The binder covers a patch of bacterial peptide deformylase where loops rich in acidic residues border a partly hydrophobic surface built from helices and strands. It is a 70-residue minibinder that meets this patch with two helices. All structures here are computed, so every effect on binding is a prediction and none is a measurement.

Target sequence: MTVKKILMYPDPRLLKQSVKIKNIDTEVKTIAEDLVDTMYSAEGVGLAAPQIGINKRIFVMDCNDGQEKREYVIVINPEVISSSEELKTYKEGCLSIPEITEEVVRPEKVQVNYEDLSGKLKTEKLDGLWATCFQHELDHLNGKLFIDYLKPIKKTLIKNKIKKLNKKR

Starting binder sequence: RRFRDFTPEEQREARELLARLRRKARALSRGRSPAERARILEGVRGAARRQQNFHGLPLPNDEIDRFLNQ

The predicted pose of the binder on its target:
């Protein structure tokens, strides 16, 4: 059980494409445990491997309403198969961009493929926060951040705000 | 930030989220011992913290607890 340091924007490792996982071995299982522990310690709904400096296509999320206990999902080699025409606007934040939230428009529903830790292929239809979180975390694996959806002028203002916040730290 | 410091829209969003979680907590707690109810409430509080952090609506734990216990 290890809580990892979360990398902060503009760390260039957040901008790299992550590599597909060919073998789900002990290293991958350790990464999954580290992601889970780090996500809960930081009180996030999701965390992608690039955010802890690992260039592999794995993330975790827990968007449940606290039904029993921690109900995280480990997501390996994810892809979106289809997206709804219906869109939803959510305010999104990111553990790698603290104190910044912005409205992001995404498909409300997605159908996804991914593998679990046993290597079993999963096909699921997601909506609500689960769909938003899946797409947010998948973007991390593609080197994309939620601020990349902002118009150029607004993105520039947000980048300047981040520089000021980082200097105070 | 305190709830009273939120804009009216933020207040509506926070109320909707917390009301949904309160309903879930009550449903999960039906017929449970006091110890089990405490664990369920702790889990729901954690979910509230995580979801509010994602949506930019973080509230202090005392305000979350007050709302969930209504």
């Amino acid at each position: 059980m290890t809580v990892k340091k979360i990398l902060m924007y503009p760390d260039p490792r957040l901008l790299k494409q992550s590599v597909k996982i060919k073998n789900i071995d002990t290293e991958v299982k350790t990464i999954a445990e580290d992601l889970v522990d780090t996500m809960y310690s930081a009180e996030g709904v999701g965390l992608a491997a690039p955010q802890i400096g690992i260039n592999k296509r794995i993330f975790v999320m827990d968007c449940n309403d606290g039904q029993e206990k921690r109900e995280y999902v480990i997501v390996i080699n994810p892809e979106v198969i289809s997206s709804s025409e219906e869109l939803k606007t959510y305010k999104e934040g990111c553990l790698s961009i603290p104190e910044i939230t912005e409205e992001v428009v995404r498909p409300e529903k997605v159908q996804v493929n991914y593998e679990d830790l046993s290597g079993k292929l999963k096909t699921e239809k997601l909506d609500g926060l689960w769909a938003t979180c899946f797409q947010h975390e998948l973007d991390h694996l593609n080197g994309k951040l939620f601020i990349d959806y902002l118009k150029p002028i607004k993105k520039t203002l947000i980048k300047n705000k981040i520089k000021k916040l980082n200097k105070k730290r | 930030r305190r709830f009273r410091d939120f804009t009216p829209e933020e207040q509506r969003e926070a109320r909707e989220l917390l009301a949904r979680l309160r309903r879930k907590a009550r449903a999960l707690s039906r017929g449970r011992s006091p110890a089990e109810r405490a664990r369920i409430l702790e889990g729901v509080r954690g979910a509230a913290r995580r979801q509010q952090n994602f949506h930019g609506l973080p509230l202090p734990n005392d305000e979350i607890d007050r709302f969930l216990n209504q």

Substituted residues always belong to the binder. Each mutant is made from, and compared with, the best design so far.

## Position 47

The first mutant has glycine in place of Ala47, which rests against target Asp65 from the second helix. The predicted advantage goes to the starting design by a wide margin. The mutant has no reliable docking arrangement. Glycine removes the contacting methyl group and tends to loosen helices, and either could be responsible.

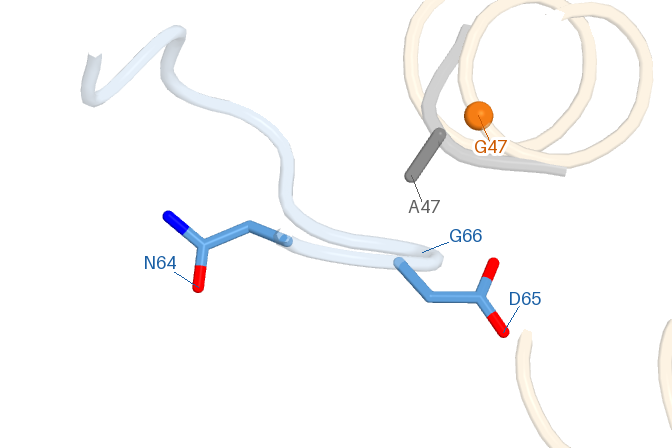
Glycine in place of Ala47 near target Asn64, Asp65 and Gly66, with the old side chain gray, the new residue orange and the target's residues blue. Each close-up shows one of several predicted models, with close polar atoms joined by dashes; the discussion ignores those that don't recur across predictions.

## Positions 44, 47 and 50

Proline replaces Val44, leucine Ala47 and tryptophan Arg50. Valine touches target Gly66 and alanine Asp65, while arginine lies along Tyr40, Glu43 and Gly44 and forms a salt bridge with Asp62. Modelled with the target, this mutant seems a much weaker binder. Its position is uncertain, and helix disruption, crowding and the lost charge are all plausible causes.

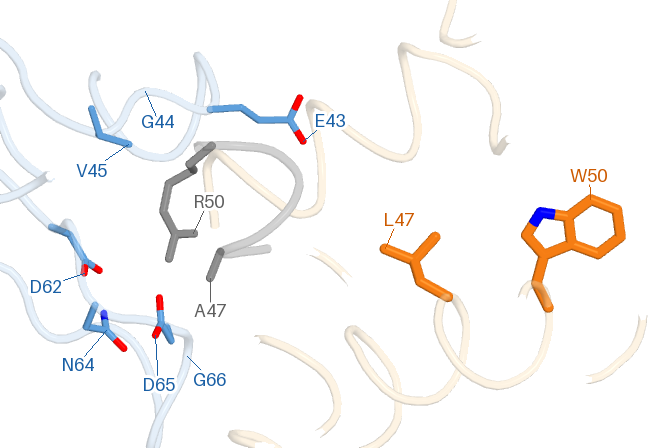
Tryptophan at 50 and leucine at 47, laid onto the earlier pose near target Glu43, Asp62 and Asp65.

## Positions 20 and 24

Glutamate goes in place of Arg20 and leucine in place of Lys24. From the first helix, arginine forms a salt bridge with target Asp65 and lysine leans on it. The pair greatly weakens the predicted association, and no dependable complex emerges. Trading two positive charges for a negative one probably suits this acidic loop poorly.

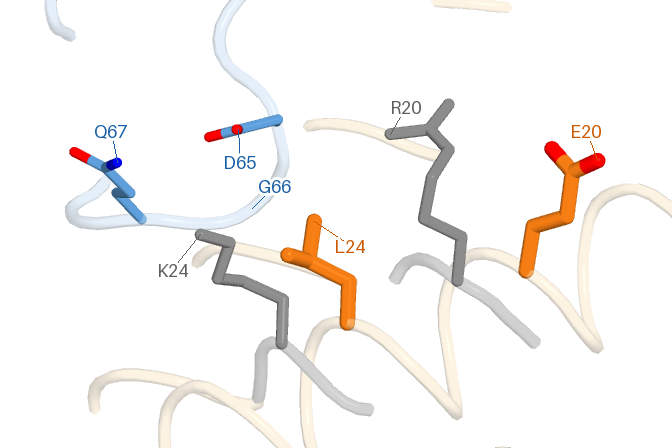
Glutamate at 20 and leucine at 24 beside target Asp65, Gly66 and Gln67.

## Position 42

This mutant has arginine in place of Glu42, which makes no lasting contact with the target. Stronger binding is expected, and the substitution is carried forward. Arginine makes no lasting contact either, so direct interactions do not explain the gain. Added positive charge may attract the acidic surface from a distance.

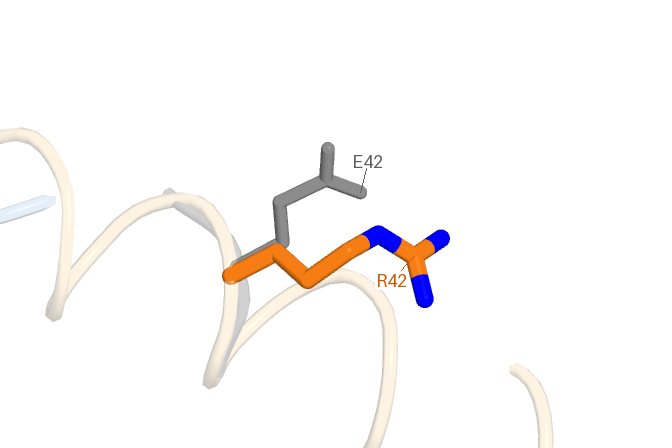
Arginine in place of Glu42, with no target residue close enough to draw.

## Position 20

Methionine in place of Arg20 changes the partner of target Asp65 on its own. Predicted affinity is severely compromised. The mutant cannot be placed with confidence, which suggests that a long, flexible side chain is insufficient without the charge.

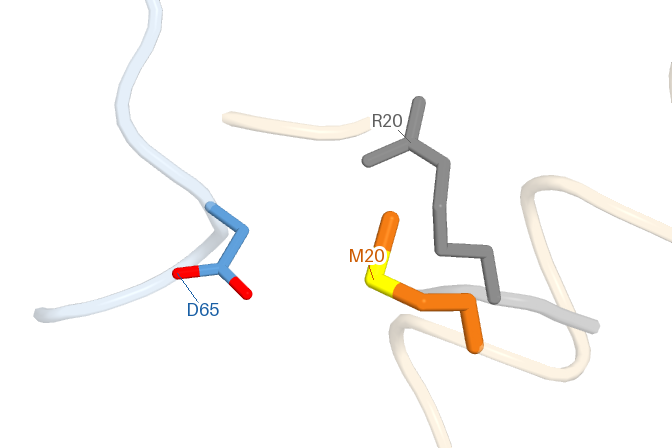
Methionine in place of Arg20 near target Asp65.

## Positions 44, 54 and 55

Asparagine replaces Val44, histidine Phe54 and asparagine His55. Valine touches target Gly66. Phenylalanine nestles among Val45, Glu92, Leu129, Thr132 and His136, with a backbone hydrogen bond to Gly93, while His55 meets Tyr90 and bonds to the Lys91 backbone. The combination is predicted to impair binding greatly. No settled pose results; lost hydrophobic surface may matter, but the effects cannot be separated.

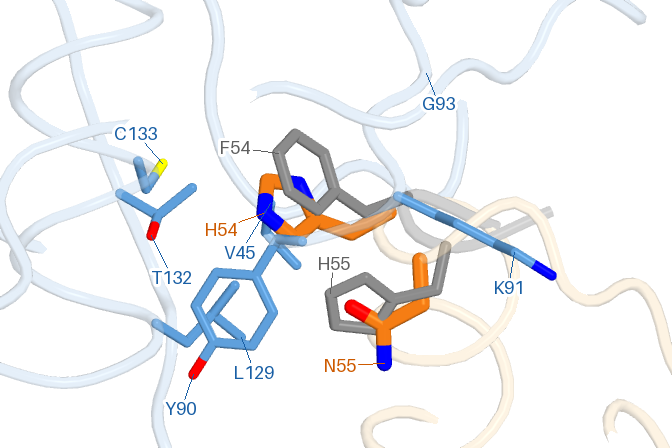
Histidine at 54 and asparagine at 55, laid onto the earlier pose near target Val45, Tyr90 and Leu129.

## Position 55

Here phenylalanine stands in place of His55, the neighbor of target Tyr90 and Lys91. The prediction strongly favors the best design so far. The mutant's docking is unresolved. Phenylalanine cannot make histidine's hydrogen bond to the Lys91 backbone, which may matter in this sequence context.

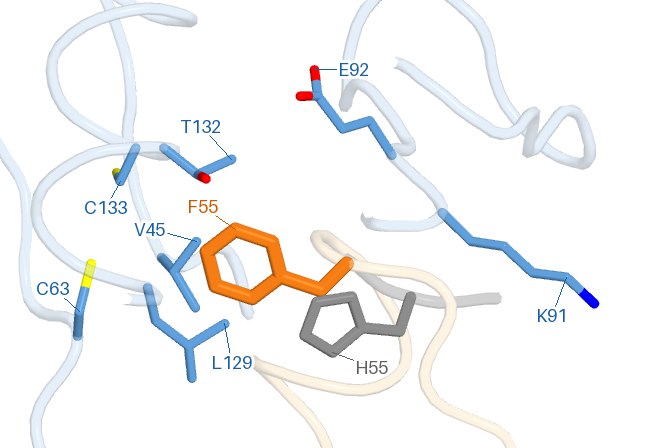
Phenylalanine in place of His55 near target Lys91, Glu92 and Leu129.

## Position 50

Glutamine in place of Arg50 alters the residue that spans target Tyr40, Glu43 and Gly44 and pairs with Asp62. The modelled mutant appears to bind far more weakly, with no trustworthy pose. Glutamine is polar but shorter and neutral, so arginine's reach and charge both seem useful.

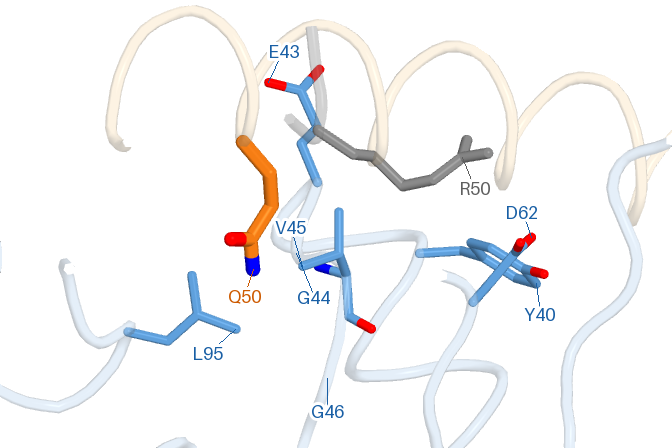
Glutamine in place of Arg50 near target Tyr40, Glu43, Gly44 and Asp62.

## Positions 49 and 53

Isoleucine replaces Arg49, which lies against target Glu43 in a salt bridge, and histidine replaces Asn53, which bonds to the Glu43 backbone. Together they weaken the computed association. Isoleucine still touches Glu43, and histidine bonds to the backbone of both Ala42 and Glu43. The added hydrogen bond apparently fails to repay the lost salt bridge.

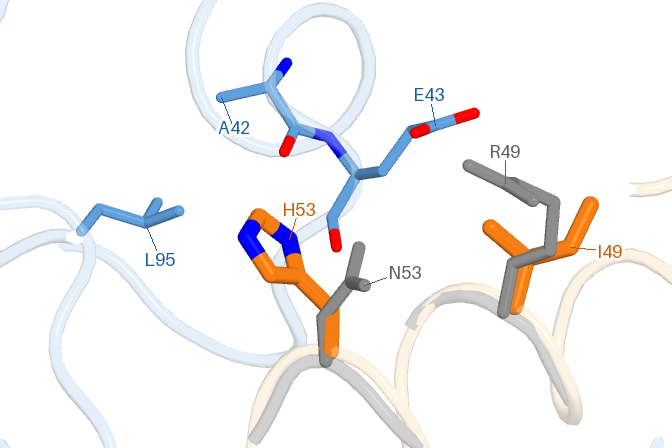
Isoleucine at 49 and histidine at 53 near target Ala42, Glu43 and Leu95.

## Positions 13, 39 and 40

Tryptophan replaces Glu13, tyrosine Arg39 and histidine Ile40. In the best design so far, Glu13 forms a salt bridge with target Lys91; Arg39 and Ile40 touch Glu68, the arginine also pairing with its charge. Much weaker binding is expected. Tryptophan meets Tyr90 and tyrosine stays against Glu68, but histidine has no consistent partner. Although binder Glu10 takes over at Lys91, the salt bridge to Glu68 is gone, a likely part of the cost.

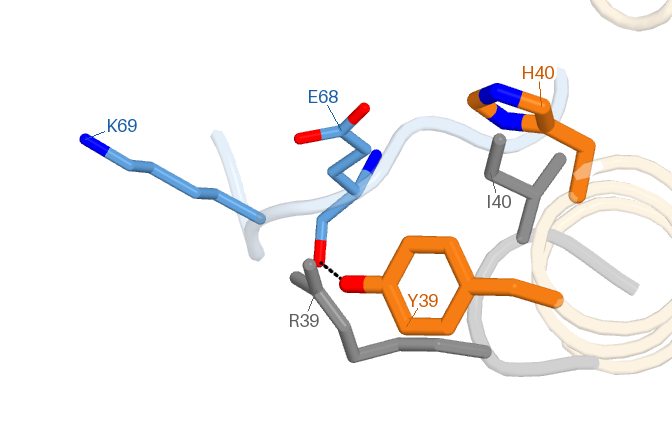
Tyrosine at 39 and histidine at 40 near target Glu68 and Lys69.

## Positions 20, 28 and 51

Glutamine replaces Arg20, phenylalanine Leu28 and leucine Gln51. Arg20 pairs with target Asp65, and Leu28 grazes Gly66 and Gln67. Gln51 touches Leu129 and hydrogen-bonds to Asp65 and the Asn64 backbone. Computed affinity falls sharply, and the complex is ill defined. Losing Arg20 could suffice, though leucine also cannot make glutamine's hydrogen bonds.

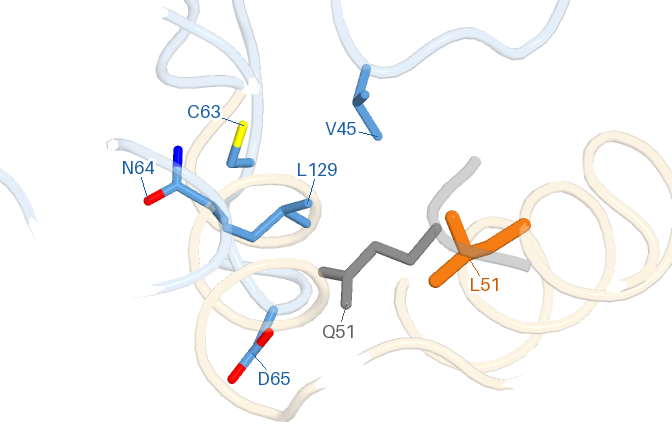
Leucine in place of Gln51, laid onto the earlier pose near target Asn64, Asp65 and Leu129.

## Positions 21 and 40

Histidine goes in place of both Leu21, which touches target Asp65, and Ile40, which touches Glu68. This is predicted to improve binding, and both substitutions are kept. Each histidine retains its contact, and His40 adds a hydrogen bond to the Glu68 backbone. Binder Arg20 and Leu28 settle against Asp65 and Gln67 respectively, while Gln51 trades its Asp65 bond for the Cys63 backbone. Polar rings may suit this loop better than hydrocarbon, though neither substitution can be credited alone.

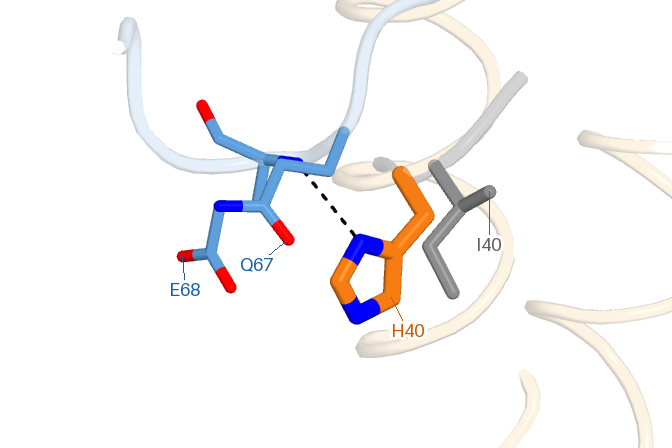
Histidine in place of Ile40 beside target Gln67 and Glu68.

## Position 39

Tyrosine in place of Arg39 now singles out the salt bridge to target Glu68. The best design so far holds the predicted advantage. Tyrosine touches Glu68 and bonds to its backbone, but binder His40 loses its own bond there and Leu28 leaves Gln67. Even with Gln51 regaining Asp65, a neutral ring seems a poorer partner for this glutamate.

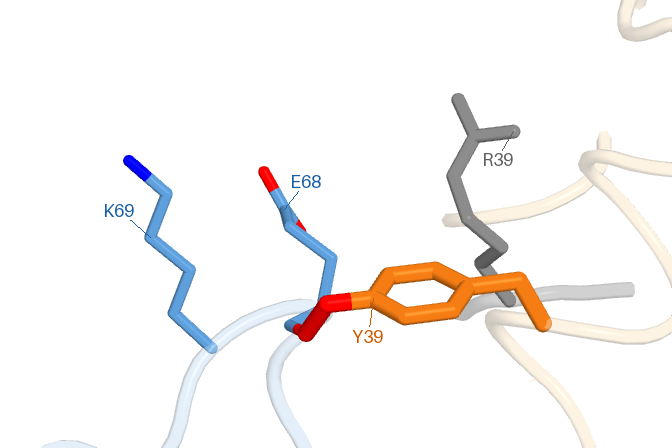
Tyrosine in place of Arg39 near target Glu68 and Lys69.

## Position 43

Serine goes in place of Gly43, which only brushes target Gly66 and Gln67. In the modelled complex, the mutant seems a weaker binder. Serine bonds to the Gln67 backbone, and binder His21 and Gln51 gain bonds to Asp65. However, Arg39 and the His40 hydrogen bond let go of Glu68, which pairs with binder Arg32 instead. Even a small side chain may shift the fit against this loop.

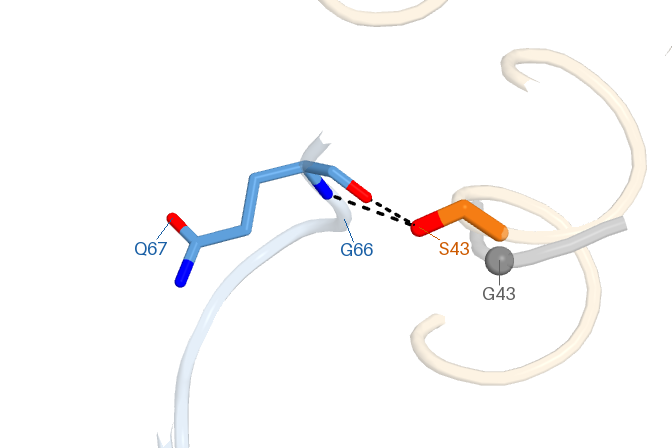
Serine in place of Gly43 beside target Gly66 and Gln67.

## Positions 43, 50 and 55

Asparagine replaces Gly43, glutamine Arg50 and valine His55. Glycine skims target Gly66 and Gln67, and histidine meets Tyr90 and Lys91. Arginine keeps its contacts, including Asp62, despite the like charge of target Arg70 nearby. The set greatly weakens the predicted association and leaves no convincing pose. Glutamine at 50 is already costly alone, so little can be inferred about the others.

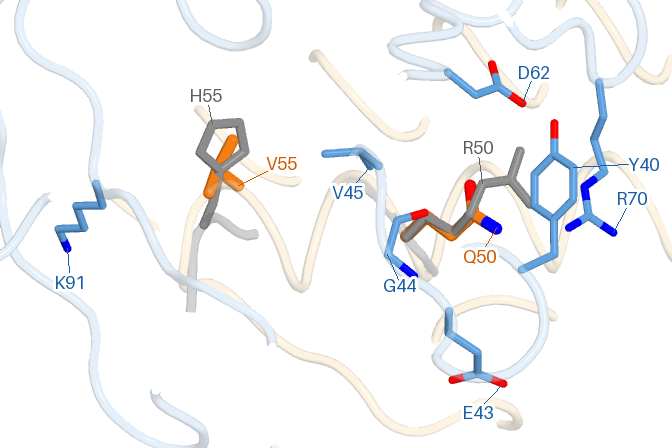
Glutamine at 50 and valine at 55 near target Asp62, Arg70 and Lys91.

## Positions 13, 20 and 28

Asparagine replaces Glu13, isoleucine Arg20 and glycine Leu28, whose target partners are Lys91, Asp65 and Gln67 respectively. Far weaker binding is expected. None of the new residues keeps hold of the target; binder His40 also loses its bond to Glu68, and Phe54 its side-chain contact with Gly93. The missing salt bridges are a likely cause.

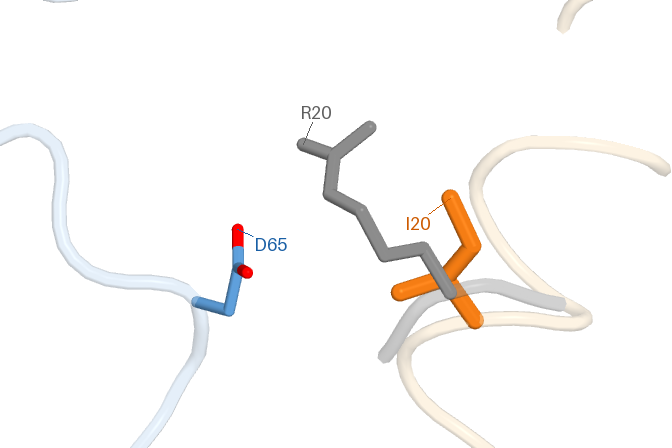
Isoleucine in place of Arg20 near target Asp65.

## Positions 24, 52 and 55

Histidine replaces Lys24, leucine Gln52 and phenylalanine His55. Lysine leans on target Asp65, glutamine has no regular partner, and His55 touches Tyr90 and bonds to the Lys91 backbone. Predicted affinity is improved, and all three are retained.

His24 stays against Asp65 and bonds to the Gly66 backbone, while Leu52 remains unengaged. Phe55 gives up the Lys91 bond but touches both Tyr90 and Leu129. Binder His21 and Gln51 gain bonds to Asp65, and Arg20 keeps only its salt bridge there. Since phenylalanine at 55 fares badly alone in an earlier design, its value probably depends on the accompanying residues.

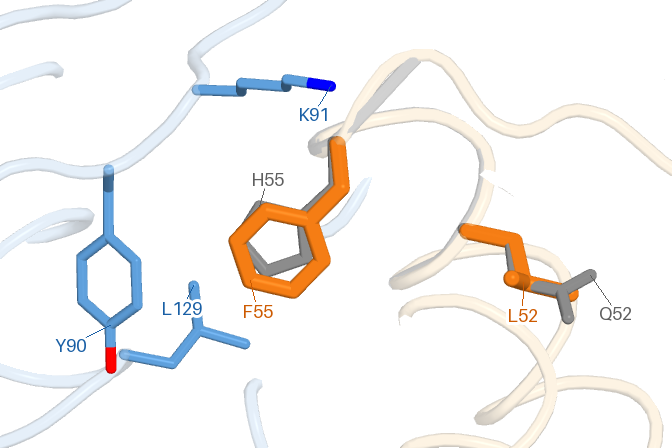
Leucine at 52 and phenylalanine at 55 near target Tyr90, Lys91 and Leu129.

## Position 54

Serine goes in place of Phe54, which sits among target Val45, Glu92, Gly93, Leu129, Thr132 and His136. This is expected to impair binding severely. Serine keeps only the Val45 contact and the backbone bond to Gly93, and smaller rearrangements follow along the acidic loop. Because that bond survives, the loss suggests that the ring's filling of the pocket is what counts.

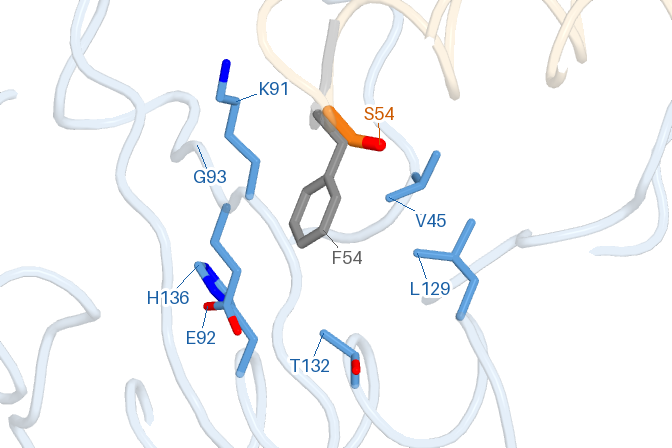
Serine in place of Phe54 among target Val45, Gly93, Leu129, Thr132 and His136.

## Positions 49, 50 and 55

Asparagine replaces Arg49, valine Arg50 and leucine Phe55. The arginines pair with target Glu43 and Asp62, and phenylalanine lies against Tyr90 and Leu129. The predicted advantage rests firmly with the best design so far. The mutant finds no clear placement, plausibly because both salt bridges are removed.

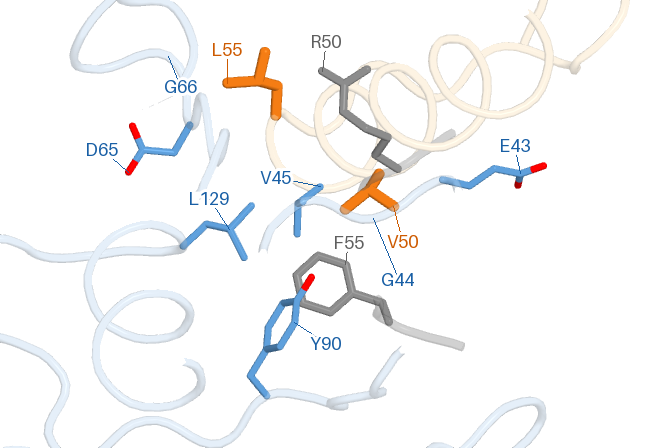
Valine at 50 and leucine at 55 near target Glu43, Tyr90 and Leu129.

## What the target asks of a binder

The best design overall carries His21, His24, His40, Arg42, Leu52 and Phe55. It is predicted to bind far better than the start, through a confidently modelled interface.

Final binder sequence: RRFRDFTPEEQREARELLARHRRHARALSRGRSPAERARHLRGVRGAARRQLNFFGLPLPNDEIDRFLNQ

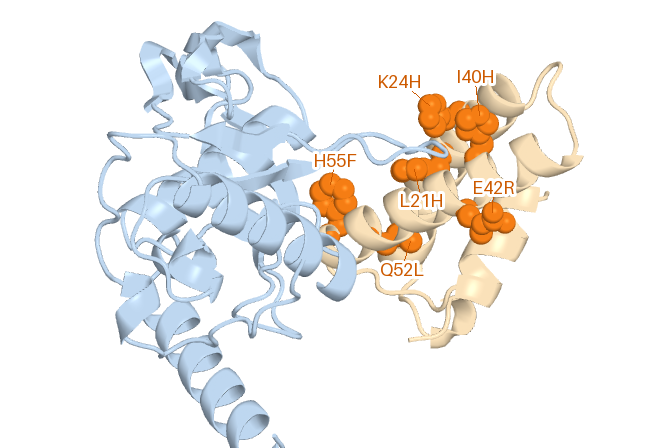
The final complex, with the target pale blue, the binder pale orange and side chains that differ from the start as orange spheres.

The predictions favor positive charge facing the target's acids: binder Arg20 at Asp65, Arg50 at Asp62, Arg39 at Glu68 and, on less direct evidence, Arg49 at Glu43. They also favor a large hydrophobic ring at binder position 54, in the pocket around target Val45 and Leu129.

Along the target loop from Cys63 to Glu68, the preferred design offers hydrogen bonds from Gln51 and the histidines at 21, 24 and 40, with glycine at 43 and alanine at 47 fitting close by. Arginine at 42 is favored without direct contact, and phenylalanine at 55 only in combination.

The predictions argue against neutralizing the interface arginines, shrinking Phe54, removing the Ala47 methyl group, or adding a hydrogen bond at the expense of established contacts.